The target is the putative Se/S carrier protein-like domain-containing protein from Syntrophomonadaceae.

Target sequence: MSNLIKAEKYALFTFNTTSHALKAEKVLKALGAEFLIVPTLREISSSCGLSVKLSWENIEKYYNDLLENKVPVEGVFRVEKEGKKNNITKIEMA

Starting minibinder: NEEEKEIERDKAQILEALESLIEDAEKYGESDEELLKKDEFRFFLERMKRFLIKHMGYSKEEAEELVKELMKEGPRFLLESFEEIASQ

Every structure and every effect on binding described here comes from computation, and none has been measured.

Trial 1 makes the swaps D24W/F44A/R47H in the starting binder. Its Asp24 and Arg47 form salt bridges with target Arg42 and Glu25 respectively, while Phe44 lies against target Ile37, Val38, Pro39 and Leu50. The variant ranks far worse. It has no reliable bound model to inspect, but removing a large hydrophobic ring along with those charge pairs probably takes away too much.

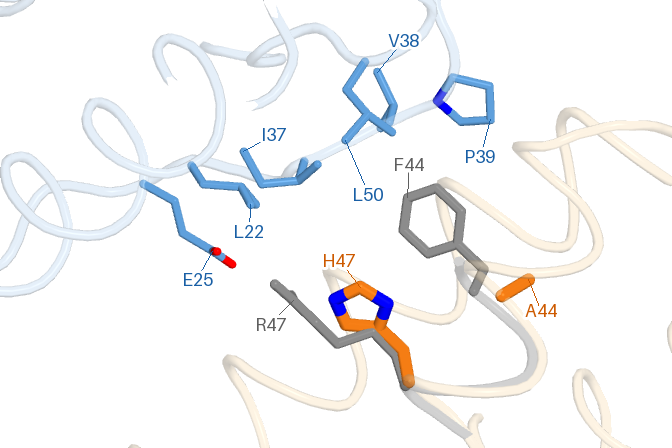
F44A/R47H overlaid on the earlier pose near target Glu25, Ile37 and Leu50, with old side chains gray, new ones orange and target residues blue. Each close-up shows one of several predicted models, with close polar atoms joined by dashes; a bond that most other predictions lack is treated as absent in the text.

Trial 2 is R9W/Q13F/F43I. On binder helix 1, Arg9 touches target Met1 and Phe35 and hydrogen-bonds to the backbone of Ala33 and Phe35, while Gln13 bonds to the target's Ile37 backbone. On helix 3, Phe43 touches target Leu22 and Leu50. The result is a large predicted loss, with no trustworthy pose. Added bulk or lost hydrogen bonds could be responsible.

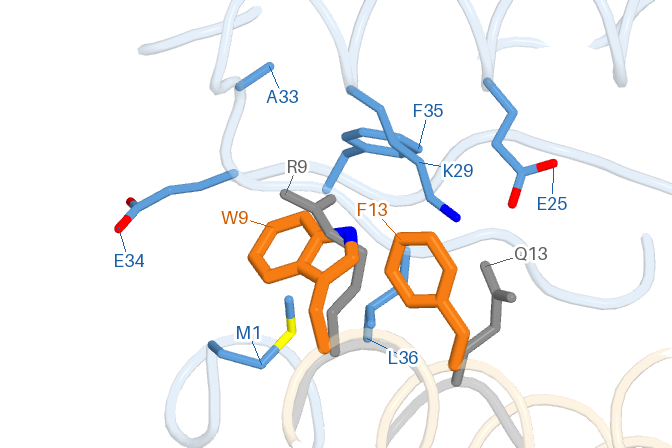
R9W/Q13F beside target Met1, Ala33, Phe35 and Leu36.

In trial 3, L21V/Y28H/R47F changes the binder's Leu21, which rests on target Pro39, its Tyr28, which leans on target Arg42, and its Arg47, the partner of target Glu25. This scores far below the start. Placement is uncertain, though phenylalanine cannot keep a salt bridge, which may contribute.

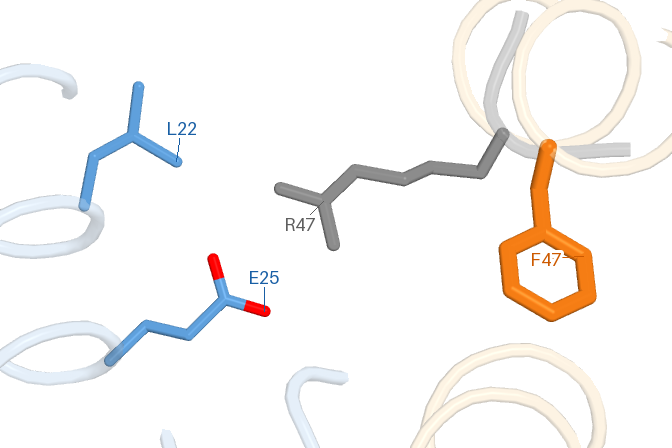
R47F superimposed on the earlier pose, with target Leu22 and Glu25.

Trial 4, A12H/A17T, enlarges helix 1 alanines that touch target Ile5 and Pro39 respectively. It is predicted to weaken binding greatly. Both new residues keep those partners, and some packing appears nearby, but binder Glu16 loses its salt bridge to target Lys53, Leu21 leaves target Pro39, and Phe44 leaves target Ile37. The extra bulk may shift how the helix sits.

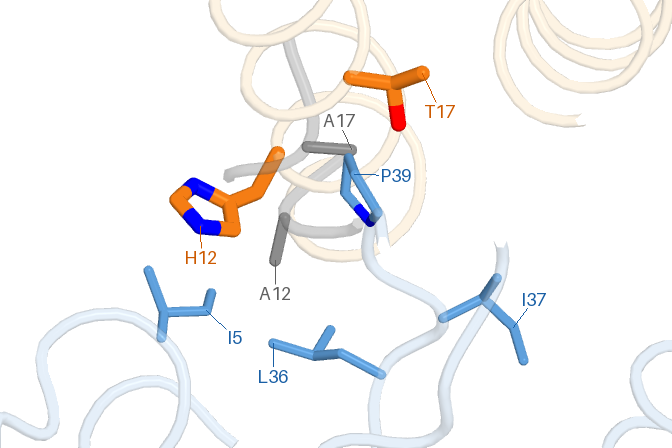
A12H/A17T facing target Ile5 and Pro39.

Trial 5 tries D24T/F44M, replacing the aspartate paired with target Arg42 and the ring covering the target's Ile37 to Pro39 strand and Leu50. It ranks far worse, and no dependable complex emerges. Threonine lacks the charge, and flexible methionine may be a poor substitute for a flat ring.

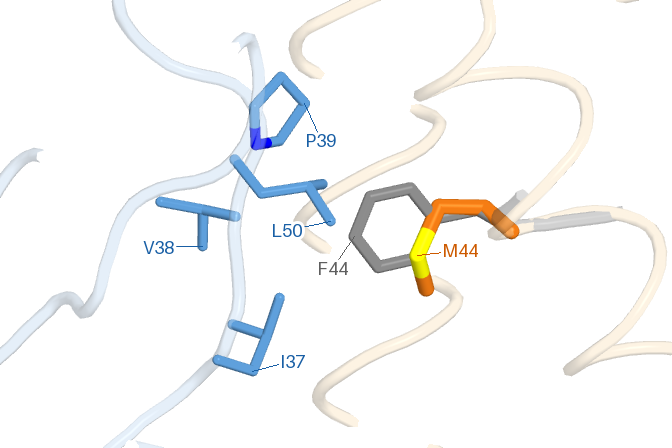
F44M with target Ile37, Val38, Pro39 and Leu50.

Trial 6 is E16Y/F43D. Binder Glu16 pairs with target Lys53 and hydrogen-bonds to the Lys6 backbone, while binder Phe43 sits on target Leu22 and Leu50. These swaps are expected to hurt badly. The binding geometry is unresolved, but putting a carboxylate against leucines would plausibly be costly, since it must shed water without gaining a partner.

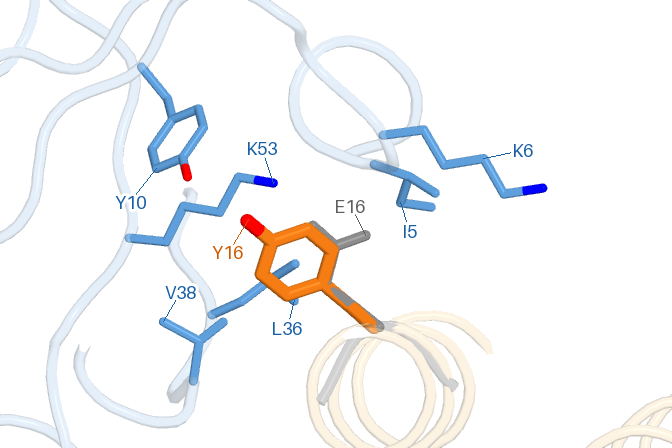
E16Y overlaid on the earlier pose near target Lys6 and Lys53.

Trial 7, A17G/M71E, removes the methyl group touching target Pro39 and changes a helix 4 methionine that has no consistent target contact. It ranks better and becomes the best design so far, so both swaps carry forward. Gly17 only grazes the proline, but binder Ser20 now reaches it and Phe43 adds target Ile37, although Arg47 nears the target's like-charged Lys29. Glycine usually costs helix stability, yet here it may allow closer seating. Its effect cannot be separated from that of M71E.

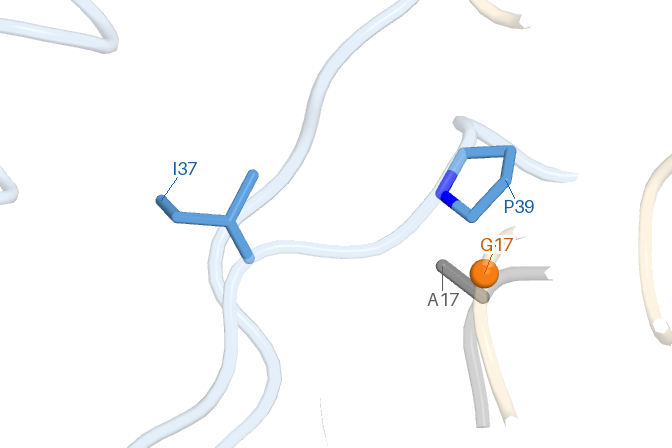
A17G next to target Ile37 and Pro39.

Trial 8 adds K38Q/F44L. The binder's loop residue Lys38 lies near target Arg42, also positive, and Phe44 still covers the target strand and Leu50. The pair scores below the best design so far. Gln38 replaces the repulsion with a hydrogen bond to that arginine, but Leu44 hardly reaches target Pro39, and binder Asp24 loses its salt bridge. Those losses probably outweigh the new polar contacts.

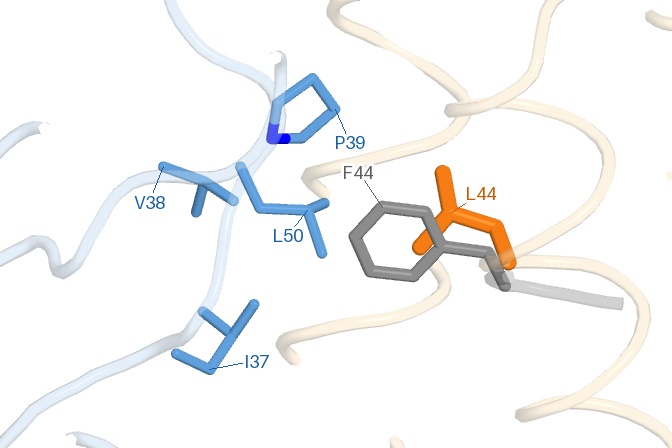
F44L opposite target Ile37, Val38, Pro39 and Leu50.

In trial 9, E16I/L21M/E40D replaces the glutamate paired with target Lys53, the leucine on target Pro39 and the glutamate against target Gly49. The outcome is a predicted loss. Ile16 trades the salt bridge for contact with target Ile5, while Met21 and Asp40 keep their predecessors' partners. The missing charge pair is one possible cause, but subtler changes in fit are another.

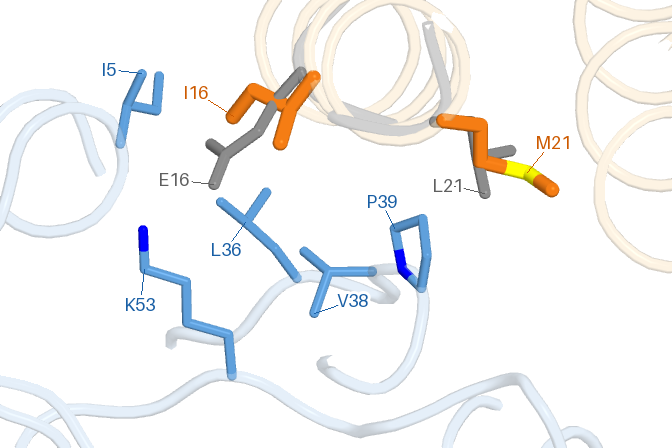
E16I/L21M with target Ile5, Pro39 and Lys53.

Trial 10 is G17V/E40L/F43W, at binder positions that respectively graze target Pro39, touch Gly49, and contact Leu22, Ile37 and Leu50. It ranks far worse and yields no credible pose. Crowding is a reasonable guess, since valine fills the space just cleared at position 17 and tryptophan needs more room than phenylalanine.

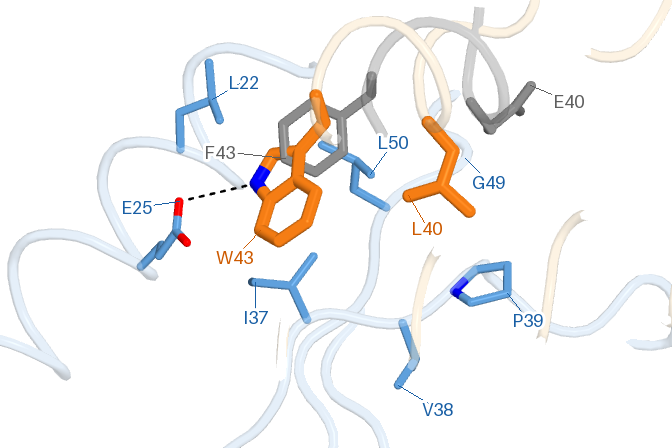
F43W/E40L near target Leu22, Ile37, Gly49 and Leu50.

Trial 11 brings R9H/Q13I/K38R. Binder Arg9 touches target Phe35 and bonds to its backbone, Gln13 lies on target Leu36 and Ile37 and bonds to the latter's backbone, and Lys38 sits near target Arg42. The set is predicted to strengthen binding, and all three swaps are kept. His9 preserves the Phe35 interactions and adds target Met1, Ile13 keeps the packing without the hydrogen bond, and Arg38 still faces a like charge. Binder Asp10 and Lys27 gain salt bridges to target Lys29 and Glu43. A compact, less polar face may suit this target strand, though no swap is tested alone.

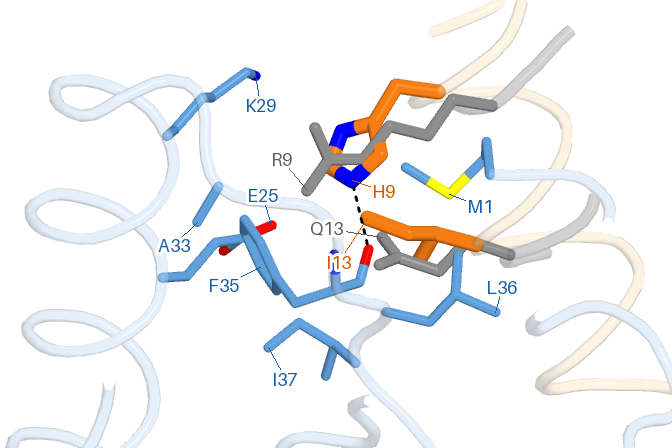
R9H/Q13I along target Met1, Phe35, Leu36 and Ile37.

Trial 12, S20D/F43L, alters the serine on target Pro39 and the ring on target Leu22, Ile37 and Leu50. It ranks worse. Asp20 still meets the proline, but Leu43 retains only Leu50, and binder Arg47 now touches target Ile37. Reduced hydrophobic coverage and a charge beside proline could both count against it.

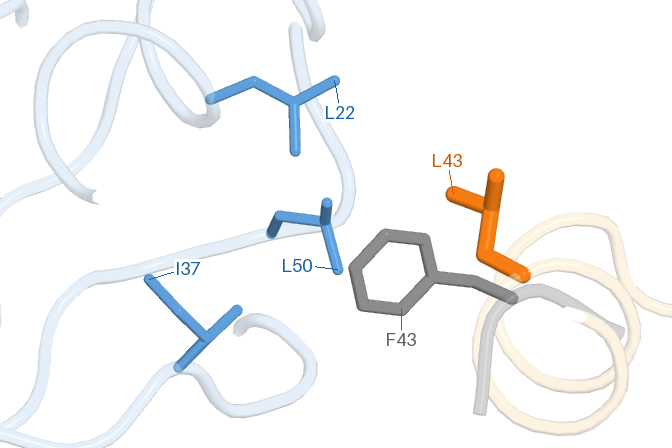
F43L among target Leu22, Ile37 and Leu50.

Trial 13 is I13V/F43Y/F44M. All three original residues touch target Ile37, within a nonpolar surface that includes Leu22, Leu36, Pro39 and Leu50. A large predicted loss follows. Val13 scarcely reaches the target strand, Tyr43 loses Ile37, and Met44 holds only Pro39. Binder His9 also loses its backbone hydrogen bond. Each swap looks conservative, but together they appear to loosen the center of the interface.

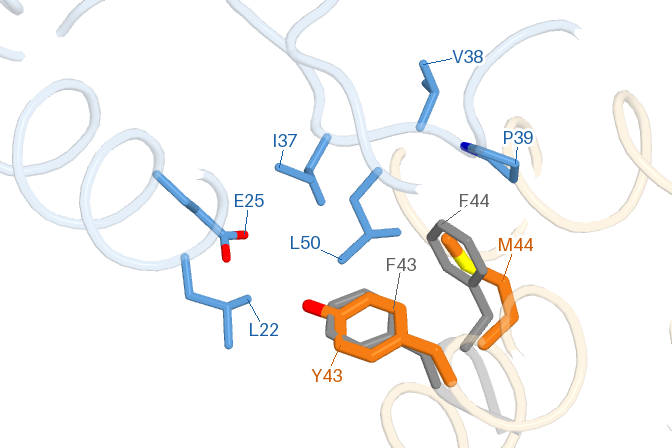
F43Y/F44M against target Leu22, Ile37, Pro39 and Leu50.

Trial 14 makes H9R/Y28Q/R47Y, where His9 contacts target Met1 and Phe35, Tyr28 rests on target Arg42, and Arg47 pairs with target Glu25. It scores far below the best design so far. The restored Arg9 comes close to the target's positive Lys29, Gln28 still touches target Arg42, and Tyr47 hydrogen-bonds to target Glu25 and Lys29. Binder Lys27 loses its salt bridge too, so poorer charge matching is a likely explanation.

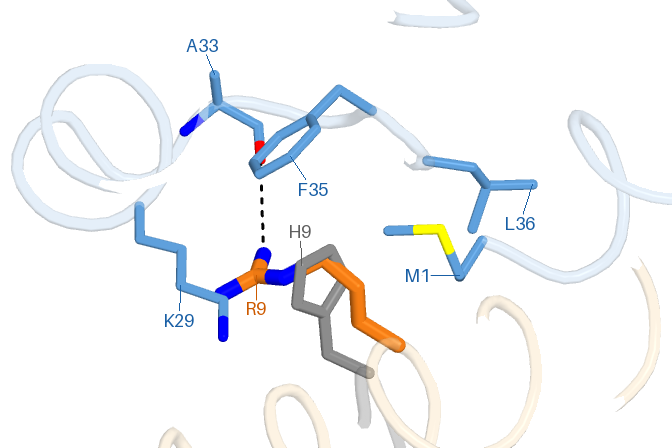
H9R beside target Met1, Lys29, Ala33 and Phe35.

Trial 15, D10Q/E16I/E40Q, neutralizes three binder acids. Asp10 pairs with target Lys29, Glu16 engages target Ile5, Lys6, Leu36 and Lys53, and Glu40 touches target Gly49. The ranking is essentially unchanged, and the swaps are not adopted. Gln10 makes little contact, Ile16 rests on target Ile5, and Gln40 bonds to the target's Gly49 backbone. Either the new bond offsets the lost salt bridges or they contribute little, which cautions against blaming E16I alone in trial 9.

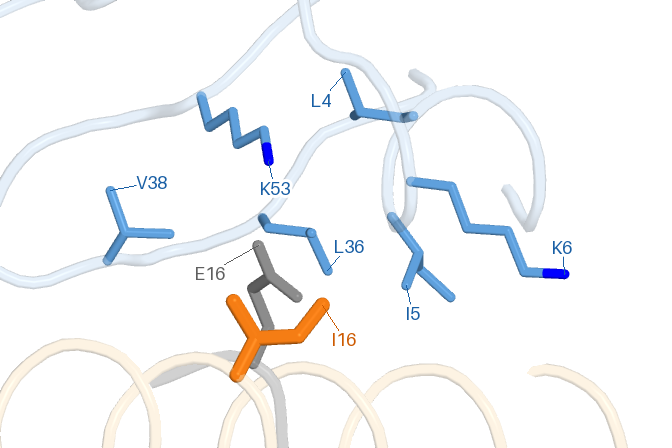
E16I near target Ile5, Lys6, Leu36 and Lys53.

Trial 16 tests Y28W/F44L, changing the ring on target Arg42 and the ring spanning target Ile37 to Pro39 and Leu50. The combination is expected to hurt. Trp28 stays on the arginine, but Leu44 merely brushes the proline, and binder His9, Ile13 and Ser20 each lose an interaction. As in trial 8, leucine seems unable to span this patch.

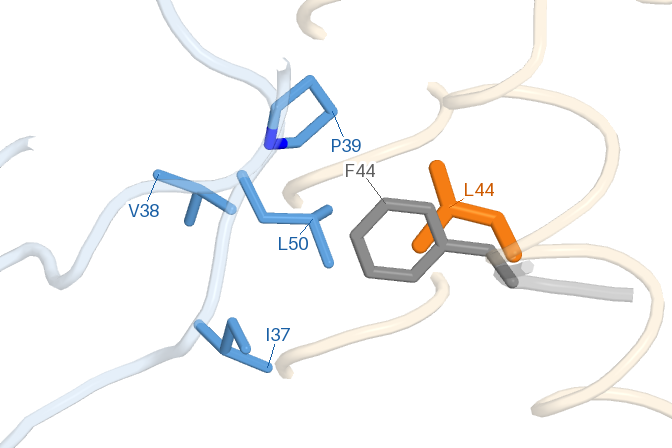
F44L over target Ile37, Val38, Pro39 and Leu50.

In trial 17, G17Y/L21V/Y28E replaces the glycine and leucine beside target Pro39 and the tyrosine on target Arg42. It ranks far worse. The binder cannot be placed reliably, so contacts offer no explanation, but every variant enlarging position 17 has fared badly, suggesting little room there.

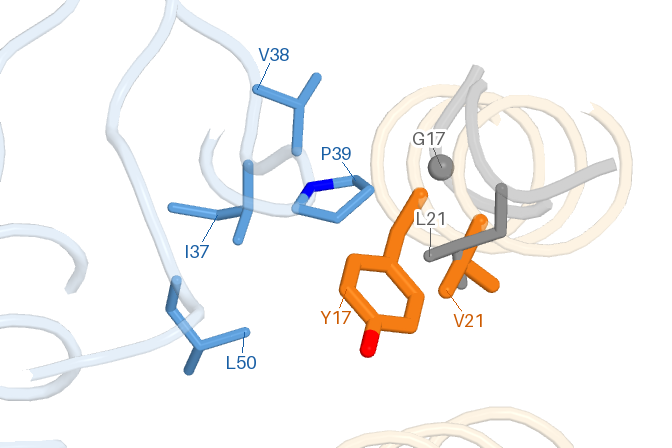
G17Y/L21V around target Ile37, Val38 and Pro39.

Trial 18 is S20M/D24E/K37S. Binder Ser20 touches target Pro39, Asp24 pairs with target Arg42, and Lys37 on helix 2 has no persistent target contact. This is a predicted gain, and all three swaps join the best design so far. Met20 covers target Val38 as well as Pro39. Glu24 keeps the salt bridge, lies against target Leu41 and Arg42, and bonds to the Arg42 backbone, despite approaching the target's negative Glu43. Longer reach at positions 20 and 24 probably helps, though their shares are unknown.

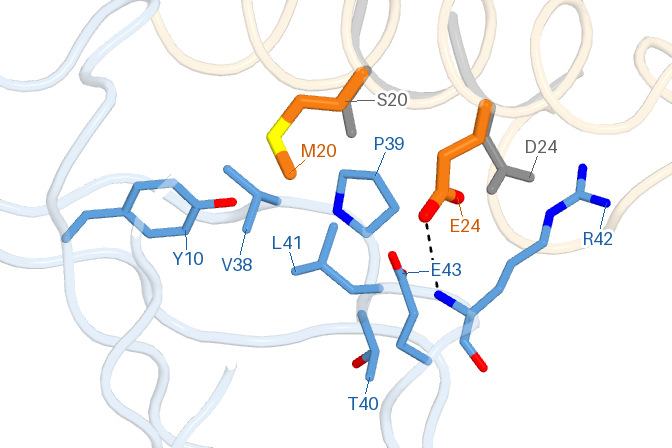
D24E/S20M with target Val38, Pro39, Leu41 and Arg42.

Trial 19, M20D/Y28Q, replaces the methionine on target Val38 and Pro39 and the tyrosine on target Arg42. It scores below the best design so far. Asp20 retains only the proline, and Gln28 has little contact with the arginine. Binder Glu23 loses a salt bridge to target Lys81, while Glu24 loses its backbone bond and its contact with target Leu41. The smaller polar side chains may leave this end of helix 1 less well seated.

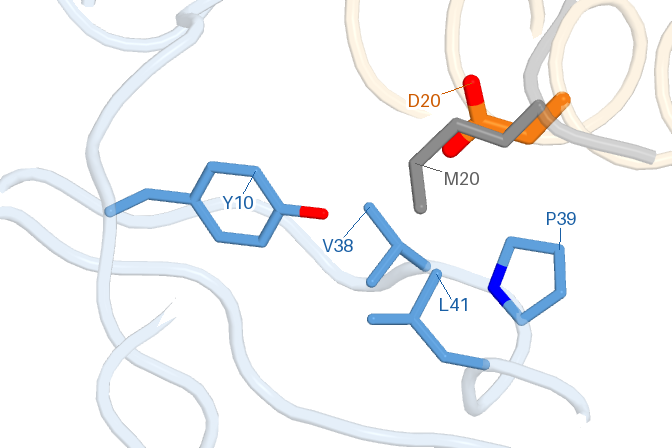
M20D near target Tyr10, Val38, Pro39 and Leu41.

The best design overall comes from trial 18 and carries R9H/Q13I/A17G/S20M/D24E/K37S/K38R/M71E. It ranks far better than the start, and its interface is predicted with confidence.

Final sequence: NEEEKEIEHDKAIILEGLEMLIEEAEKYGESDEELLSRDEFRFFLERMKRFLIKHMGYSKEEAEELVKELEKEGPRFLLESFEEIASQ

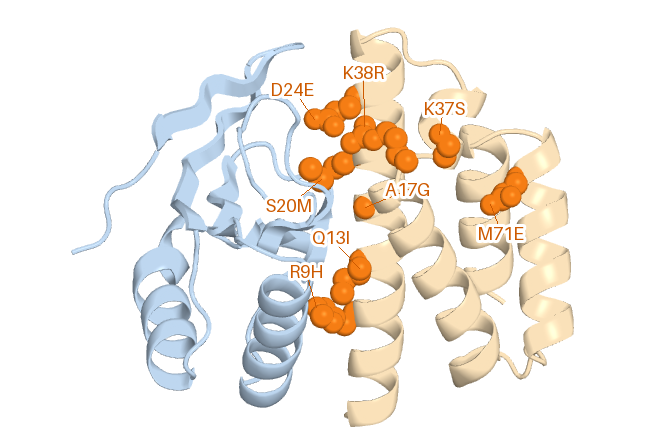
The whole final complex, with the target pale blue, the binder pale orange and side chains that differ from the start as orange spheres.

The predictions favor a binder that covers the target's Leu36 to Pro39 strand and neighboring Leu22 and Leu50 with well-fitted nonpolar side chains. That means phenylalanines at binder positions 43 and 44, supported by Ile13, Met20 and Leu21, with glycine leaving room at 17. Around this center, they favor His9 at the target's Phe35 backbone, Glu24 and Tyr28 at target Arg42, and Arg47 opposite target Glu25. The binder's acids at 10, 16 and 40 look more negotiable.

Because the swaps always come in groups, these preferences are inferences. With that limit, the predictions argue against bulk at binder position 17, aspartate at 20, losing the positive charge at 47, and replacing either central phenylalanine, even with another hydrophobic residue.